Client: The target is the sulfurtransferase-like selenium metabolism protein YedF, from Planctomycetota: MAGQDASGGRSSPSIRDEAIVLSKKGMGFGPEDLCQTLLDKFLSITAEDEHVPKYLLLYSDGVKLALQGSPVSRLLRTLIDRGSKVLLCSTCLDYFQLKEKPLTGTPSCMSDIMNAMHEVAKVIYL

The starting minibinder is: GGGGEVEEVDTFEDLKAWAREMIDNKDLSNAQMFREVILSDVESHIRVWISRMDDKSEEEREEAIKEMRAFYEEIERRVEELEKEAAAAQ

Consultant: Every structure and outcome here is a computer prediction, with no laboratory measurement behind it.

Client: The first step changes the binder's V48->I. Is that a predicted upgrade for binding?

Consultant: No, it's a sideways move, so the starting design remains the current lead. In the binder's third helix, both valine and the slightly larger isoleucine rest against the target's Q36, D40 and P71. Elsewhere, binder D41 gains packing with target K25, while binder V9 loses its backbone hydrogen bonds to target S73 and R74.

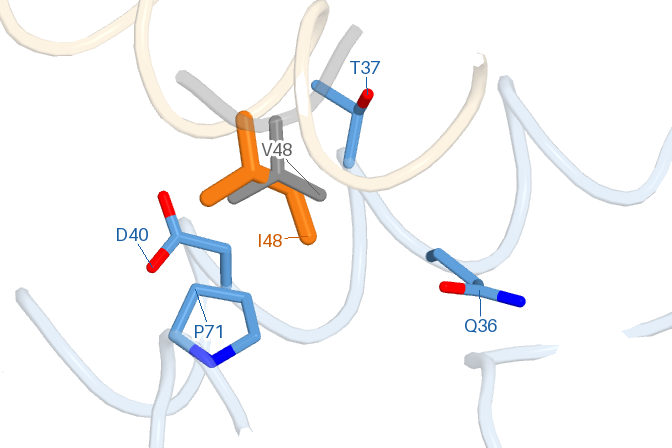
V48->I beside target Q36, T37, D40 and P71, with the old side chain gray, the new one orange and target residues blue. Only one of the repeated predictions is pictured each time, with dashes for its possible hydrogen bonds; the description keeps to bonds found in a majority of the models.

Client: Up, down or flat: how does M33->N affect predicted binding?

Consultant: Down, and we keep methionine. From the binder's second helix, it lies against target L67 and K101. With asparagine, no reliable bound arrangement emerges. A short, polar side chain probably cannot replace that long, greasy surface.

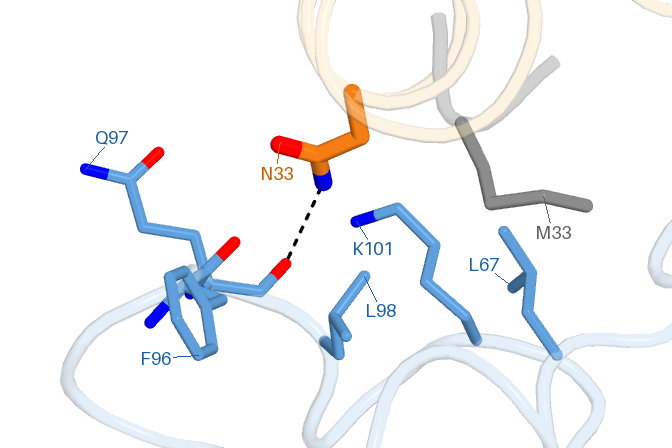
M33->N with target L67, F96, L98 and K101.

Client: What happens to predicted affinity with D10->I?

Consultant: It falls sharply, so the change is dropped. D10, in the binder's opening loop, packs against target R74 and forms a salt bridge with it. Isoleucine cannot pair with that positive charge, which may be why the binder's placement becomes uncertain.

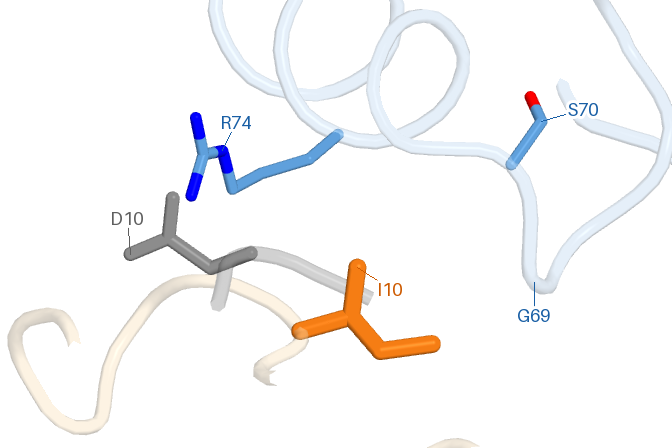
D10->I near target G69, S70 and R74.

Client: True or false: with L15->Y, R47->Q and R52->L, the binder is expected to bind less well than the current lead.

Consultant: True, far less well, and none is kept. L15, in the first helix, only grazes target G69. In the third helix, R47 leans on target D33, while R52 forms a salt bridge with target D40 and a hydrogen bond to the backbone of target P71. The variant has no dependable docking position. Leucine can make neither of R52's bonds, a plausible cause, though the other changes may contribute.

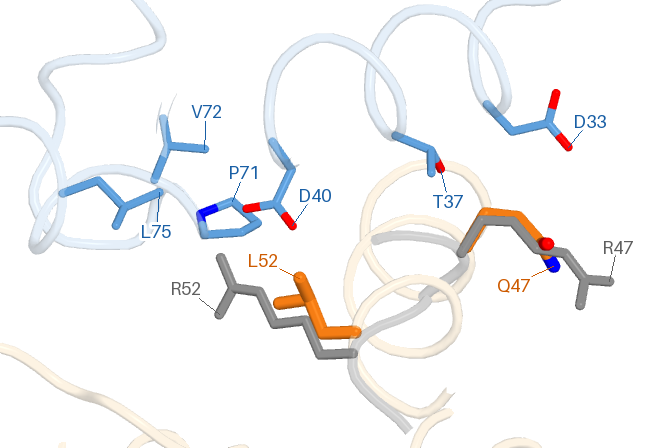
R52->L and R47->Q, overlaid on the earlier design's pose, with target D33, D40 and P71.

Client: Would V6->E, E8->D and M33->F tighten or loosen the predicted grip?

Consultant: Loosen it greatly, so the current lead stays. In the opening loop, V6 just brushes target Q68, whereas E8 forms a salt bridge with target R77 and a hydrogen bond with T104. Aspartate keeps the charge but shortens the reach, and phenylalanine puts a rigid ring where flexible M33 meets target L67 and K101. Either could matter, but the modelled complex is too uncertain to tell.

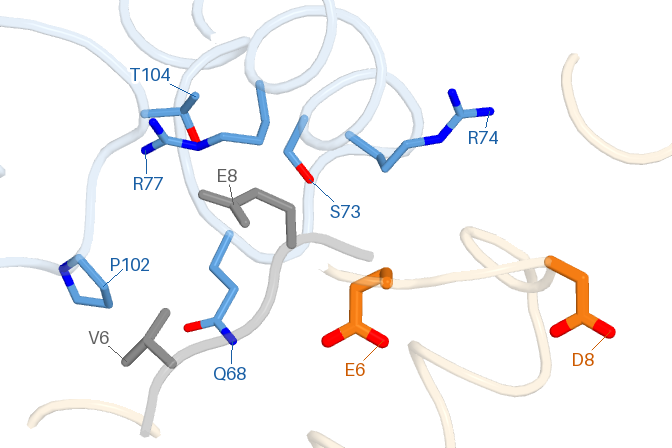
E8->D and V6->E, overlaid on the earlier design's pose, with target Q68, R74, R77 and T104.

Client: In the computational model, does V37->H tighten or loosen the complex?

Consultant: It tightens it greatly, and this becomes the current lead. Valine, in the second helix, touches target K64 and L67. Histidine keeps L67 and extends to target F96 and L98, although binder N30 loses touch with target P102. The larger, flat ring seems to cover a hydrophobic patch beyond valine's reach.

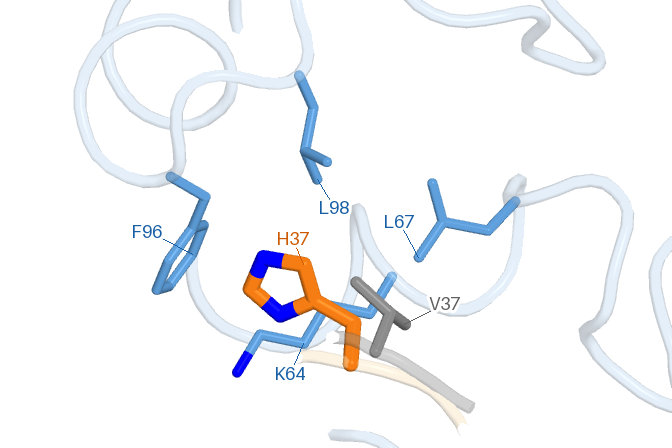
V37->H among target K64, L67, F96 and L98.

Client: Are V9->I, R47->L and V48->I together a predicted upgrade over the current lead?

Consultant: No, they're a downgrade, and we set them aside. Binder residue 9 trades its backbone hydrogen bonds with target S73 and R74 for packing on Q68, and neighbouring E8 loses its salt bridge to target R77. L47 still touches target D33 but cannot form the salt bridge arginine makes in the current lead. I48 keeps valine's partners. The lost polar contacts may add up, but no single change is isolated.

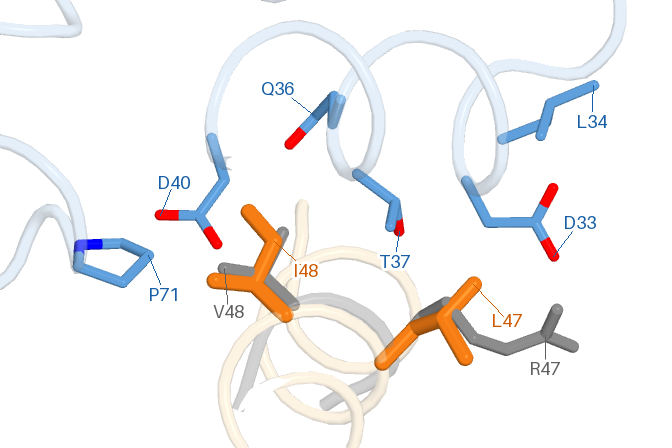
V48->I and R47->L with target D33, Q36, D40 and P71.

Client: Up, down or flat for predicted binding with G4->A, S40->P and V48->I?

Consultant: Up, and all three enter the current lead. Binder positions 4 and 40 sit in loops and make no lasting target contact before or after, while I48 again meets target Q36, D40 and P71. Elsewhere, binder H37 gains a hydrogen bond to the backbone of target F96, binder W18 settles against target G69, and binder D41 against target K25. Proline may stiffen the loop between H37 and D41, but the credit belongs to the set.

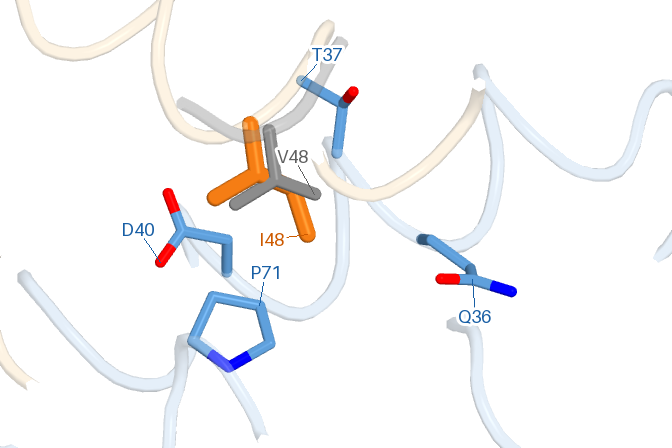
V48->I with target Q36, T37, D40 and P71.

Client: How does predicted affinity respond to V9->Q?

Consultant: It holds steady, and the current lead stands. Glutamine merely skims target R74, the backbone hydrogen bonds to target S73 and R74 disappear, and binder E8 loses packing nearby. That suggests this particular loop arrangement is dispensable.

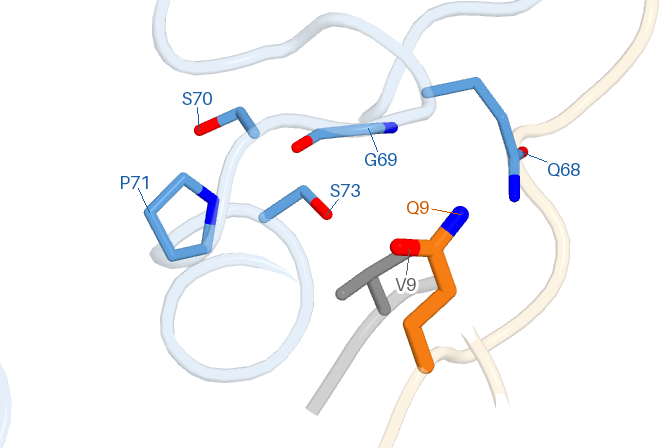
V9->Q near target Q68, G69, S70 and S73.

Client: True or false: S44->N, R47->H and I48->H leave predicted binding weaker than the current lead's.

Consultant: True, much weaker, so they are discarded. All lie along the third helix, where S44 meets target D33 and Q36, R47 meets D33, and I48 meets Q36, D40 and P71. The prediction finds no convincing fit for the variant. Enlarging serine and replacing isoleucine with a polar ring may crowd this face, though the effects cannot be separated.

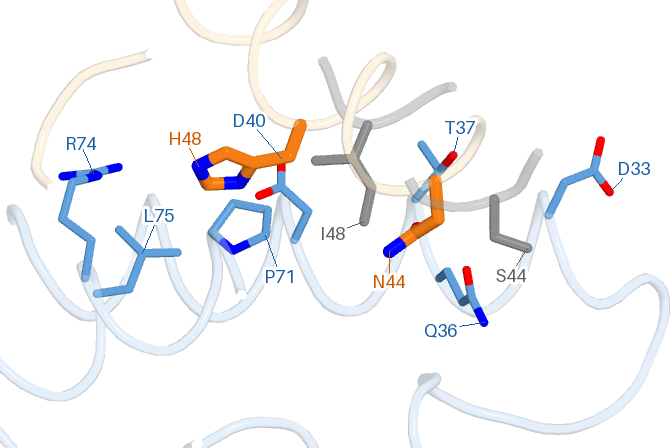
I48->H and S44->N with target D33, Q36, D40 and P71.

Client: Would E8->V, V9->I and I38->V be expected to tighten or loosen the hold on the target?

Consultant: Loosen it, and none carries forward. V8 still touches target R74 and R77 but lacks glutamate's salt bridge to R77 and hydrogen bond to T104. I9 gives up the backbone bonds to target S73 and R74. In the second helix, the shorter V38 keeps target G69 but loses L67. New packing of binder V6 against target P102 and L103 apparently does not compensate.

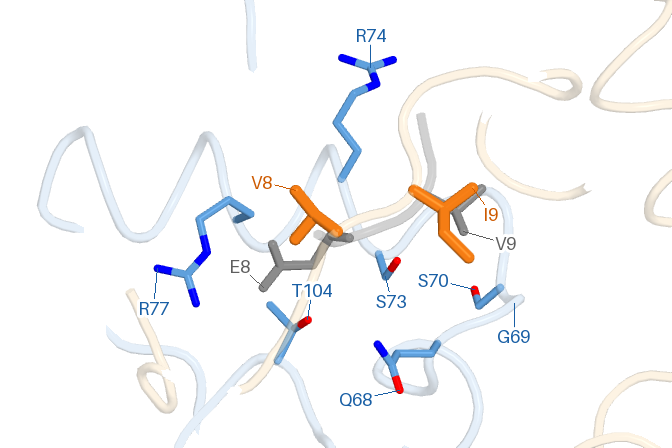
E8->V and V9->I with target S73, R74, R77 and T104.

Client: With V9->I, E21->K and A87->E, is the modelled complex tighter or looser?

Consultant: Tighter, making this the current lead. I9 again loses the backbone bonds and only lightly touches target Q68, G69 and R74. Binder V6 gains target P102 and L103, and binder M33 gains target Q68. Binder E8 loses its salt bridge to target R77, though it pairs with R74 in this design. Positions 21 and 87, in the first and fourth helices, have no steady target contact either way. V9->I also appears in two weaker variants, so the contacts do not clearly explain the gain.

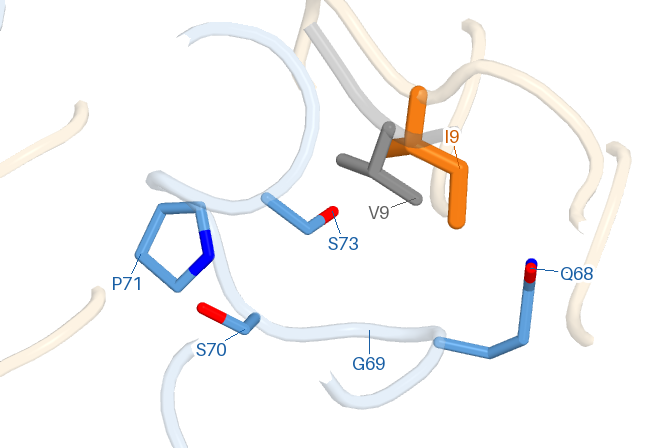
V9->I near target Q68, G69, S70 and S73.

Client: Do V42->G, I50->G and E58->P make a predicted upgrade?

Consultant: No, a downgrade, so we keep the current lead. Positions 42 and 50 in the third helix and 58 in the fourth have no lasting contact with the target, before or after. Yet binder H37 and I38 both lose target L67, despite gains by binder I9 and W18 around target Q68. Glycine and proline often destabilize helices, so the harm may come through the binder's own fold.

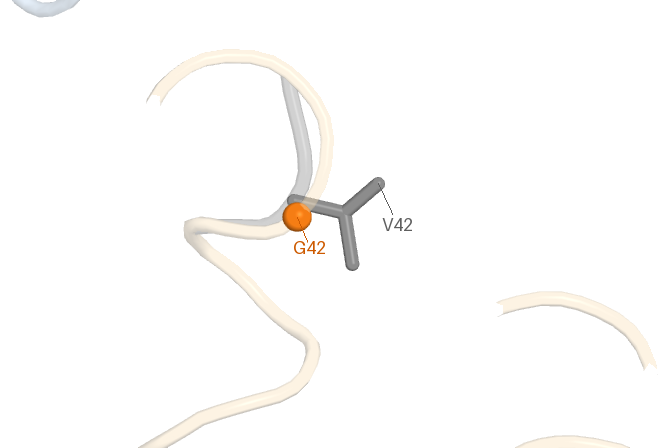
V42->G, with no target residue close enough to be drawn.

Client: Is predicted binding up, down or flat with R47->L, V79->I and A86->E?

Consultant: Flat, and the current lead is unchanged. Leucine preserves the packing on target D33 while giving up arginine's salt bridge. Positions 79 and 86, in the fourth helix, stay clear of the target. That salt bridge therefore looks optional here.

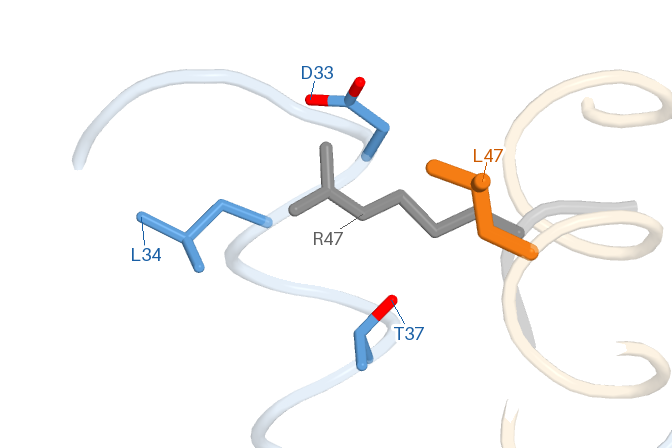
R47->L beside target D33, L34 and T37.

Client: What do E8->Y, M33->W and H45->N do to predicted affinity?

Consultant: It drops steeply, and they are rejected. Tyrosine removes the charge pairing binder E8 with target R74. Tryptophan adds bulk where M33 fits against target L67, Q68 and K101. Asparagine removes the third-helix ring that rests on target P71. With no trustworthy complex to inspect, any of these could be responsible.

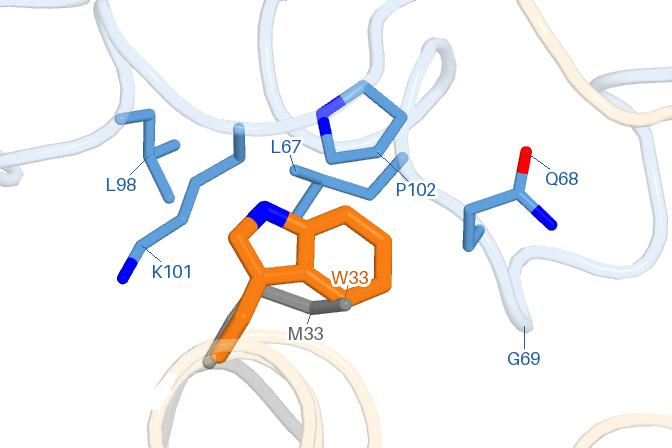
M33->W, overlaid on the earlier design's pose, with target L67, Q68 and K101.

Client: True or false: with E5->P, N30->M and H45->K, predicted binding falls short of the current lead's.

Consultant: True, by a wide margin, so none is adopted. E5, in the opening loop, hardly reaches target P102, while N30, in the second helix, sits against it. H45 lies on target P71. The variant's position on the target is unresolved. Both sets that replace H45 fare badly, hinting that its ring suits the proline, but neither tests it alone.

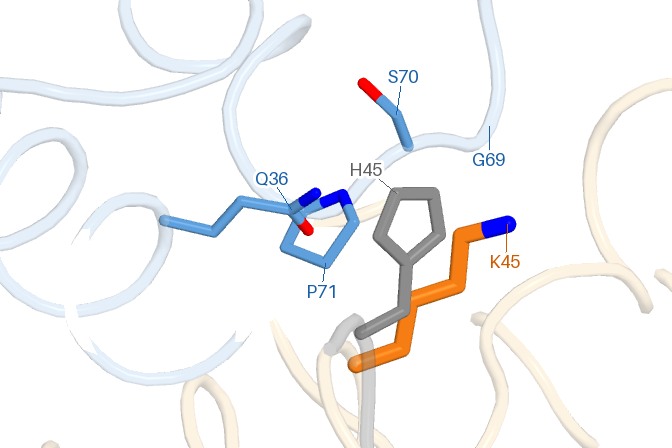
H45->K near target Q36, G69, S70 and P71.

Client: Which design comes out best overall?

Consultant: The current lead, which is predicted to bind far better than the start. It carries G4->A, V9->I, E21->K, V37->H, S40->P, V48->I and A87->E: GGGAEVEEIDTFEDLKAWARKMIDNKDLSNAQMFREHILPDVESHIRIWISRMDDKSEEEREEAIKEMRAFYEEIERRVEELEKEAEAAQ

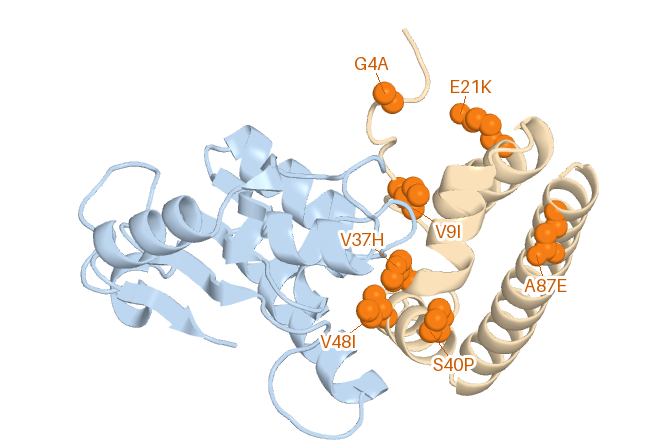
The whole final complex, with the target pale blue, the binder pale orange and side chains that differ from the start as orange spheres.

Client: What does this target want from a binder?

Consultant: The predictions favor covering the target's L67, F96 and L98 patch with the binder's second helix. Histidine at 37 gives the clearest gain, supported by a flexible, hydrophobic methionine at 33 and isoleucine at 38.

On the binder's third helix, they favor a small residue at 44, valine or isoleucine at 48, and the rings of H45 and W49 against target P71. Binder R52 pairs with target D40, and binder D41 with target K25. In the opening loop, they favor acidic residues at 8 and 10, facing target R74 and R77. Apart from D10, the support for these choices comes from contacts or grouped changes.

Binder positions 9 and 47 look more forgiving. The predictions argue against asparagine at 33 and isoleucine at 10 and, less directly, against aromatic rings at 33, crowding at 44 and 48, and glycine or proline within the helices.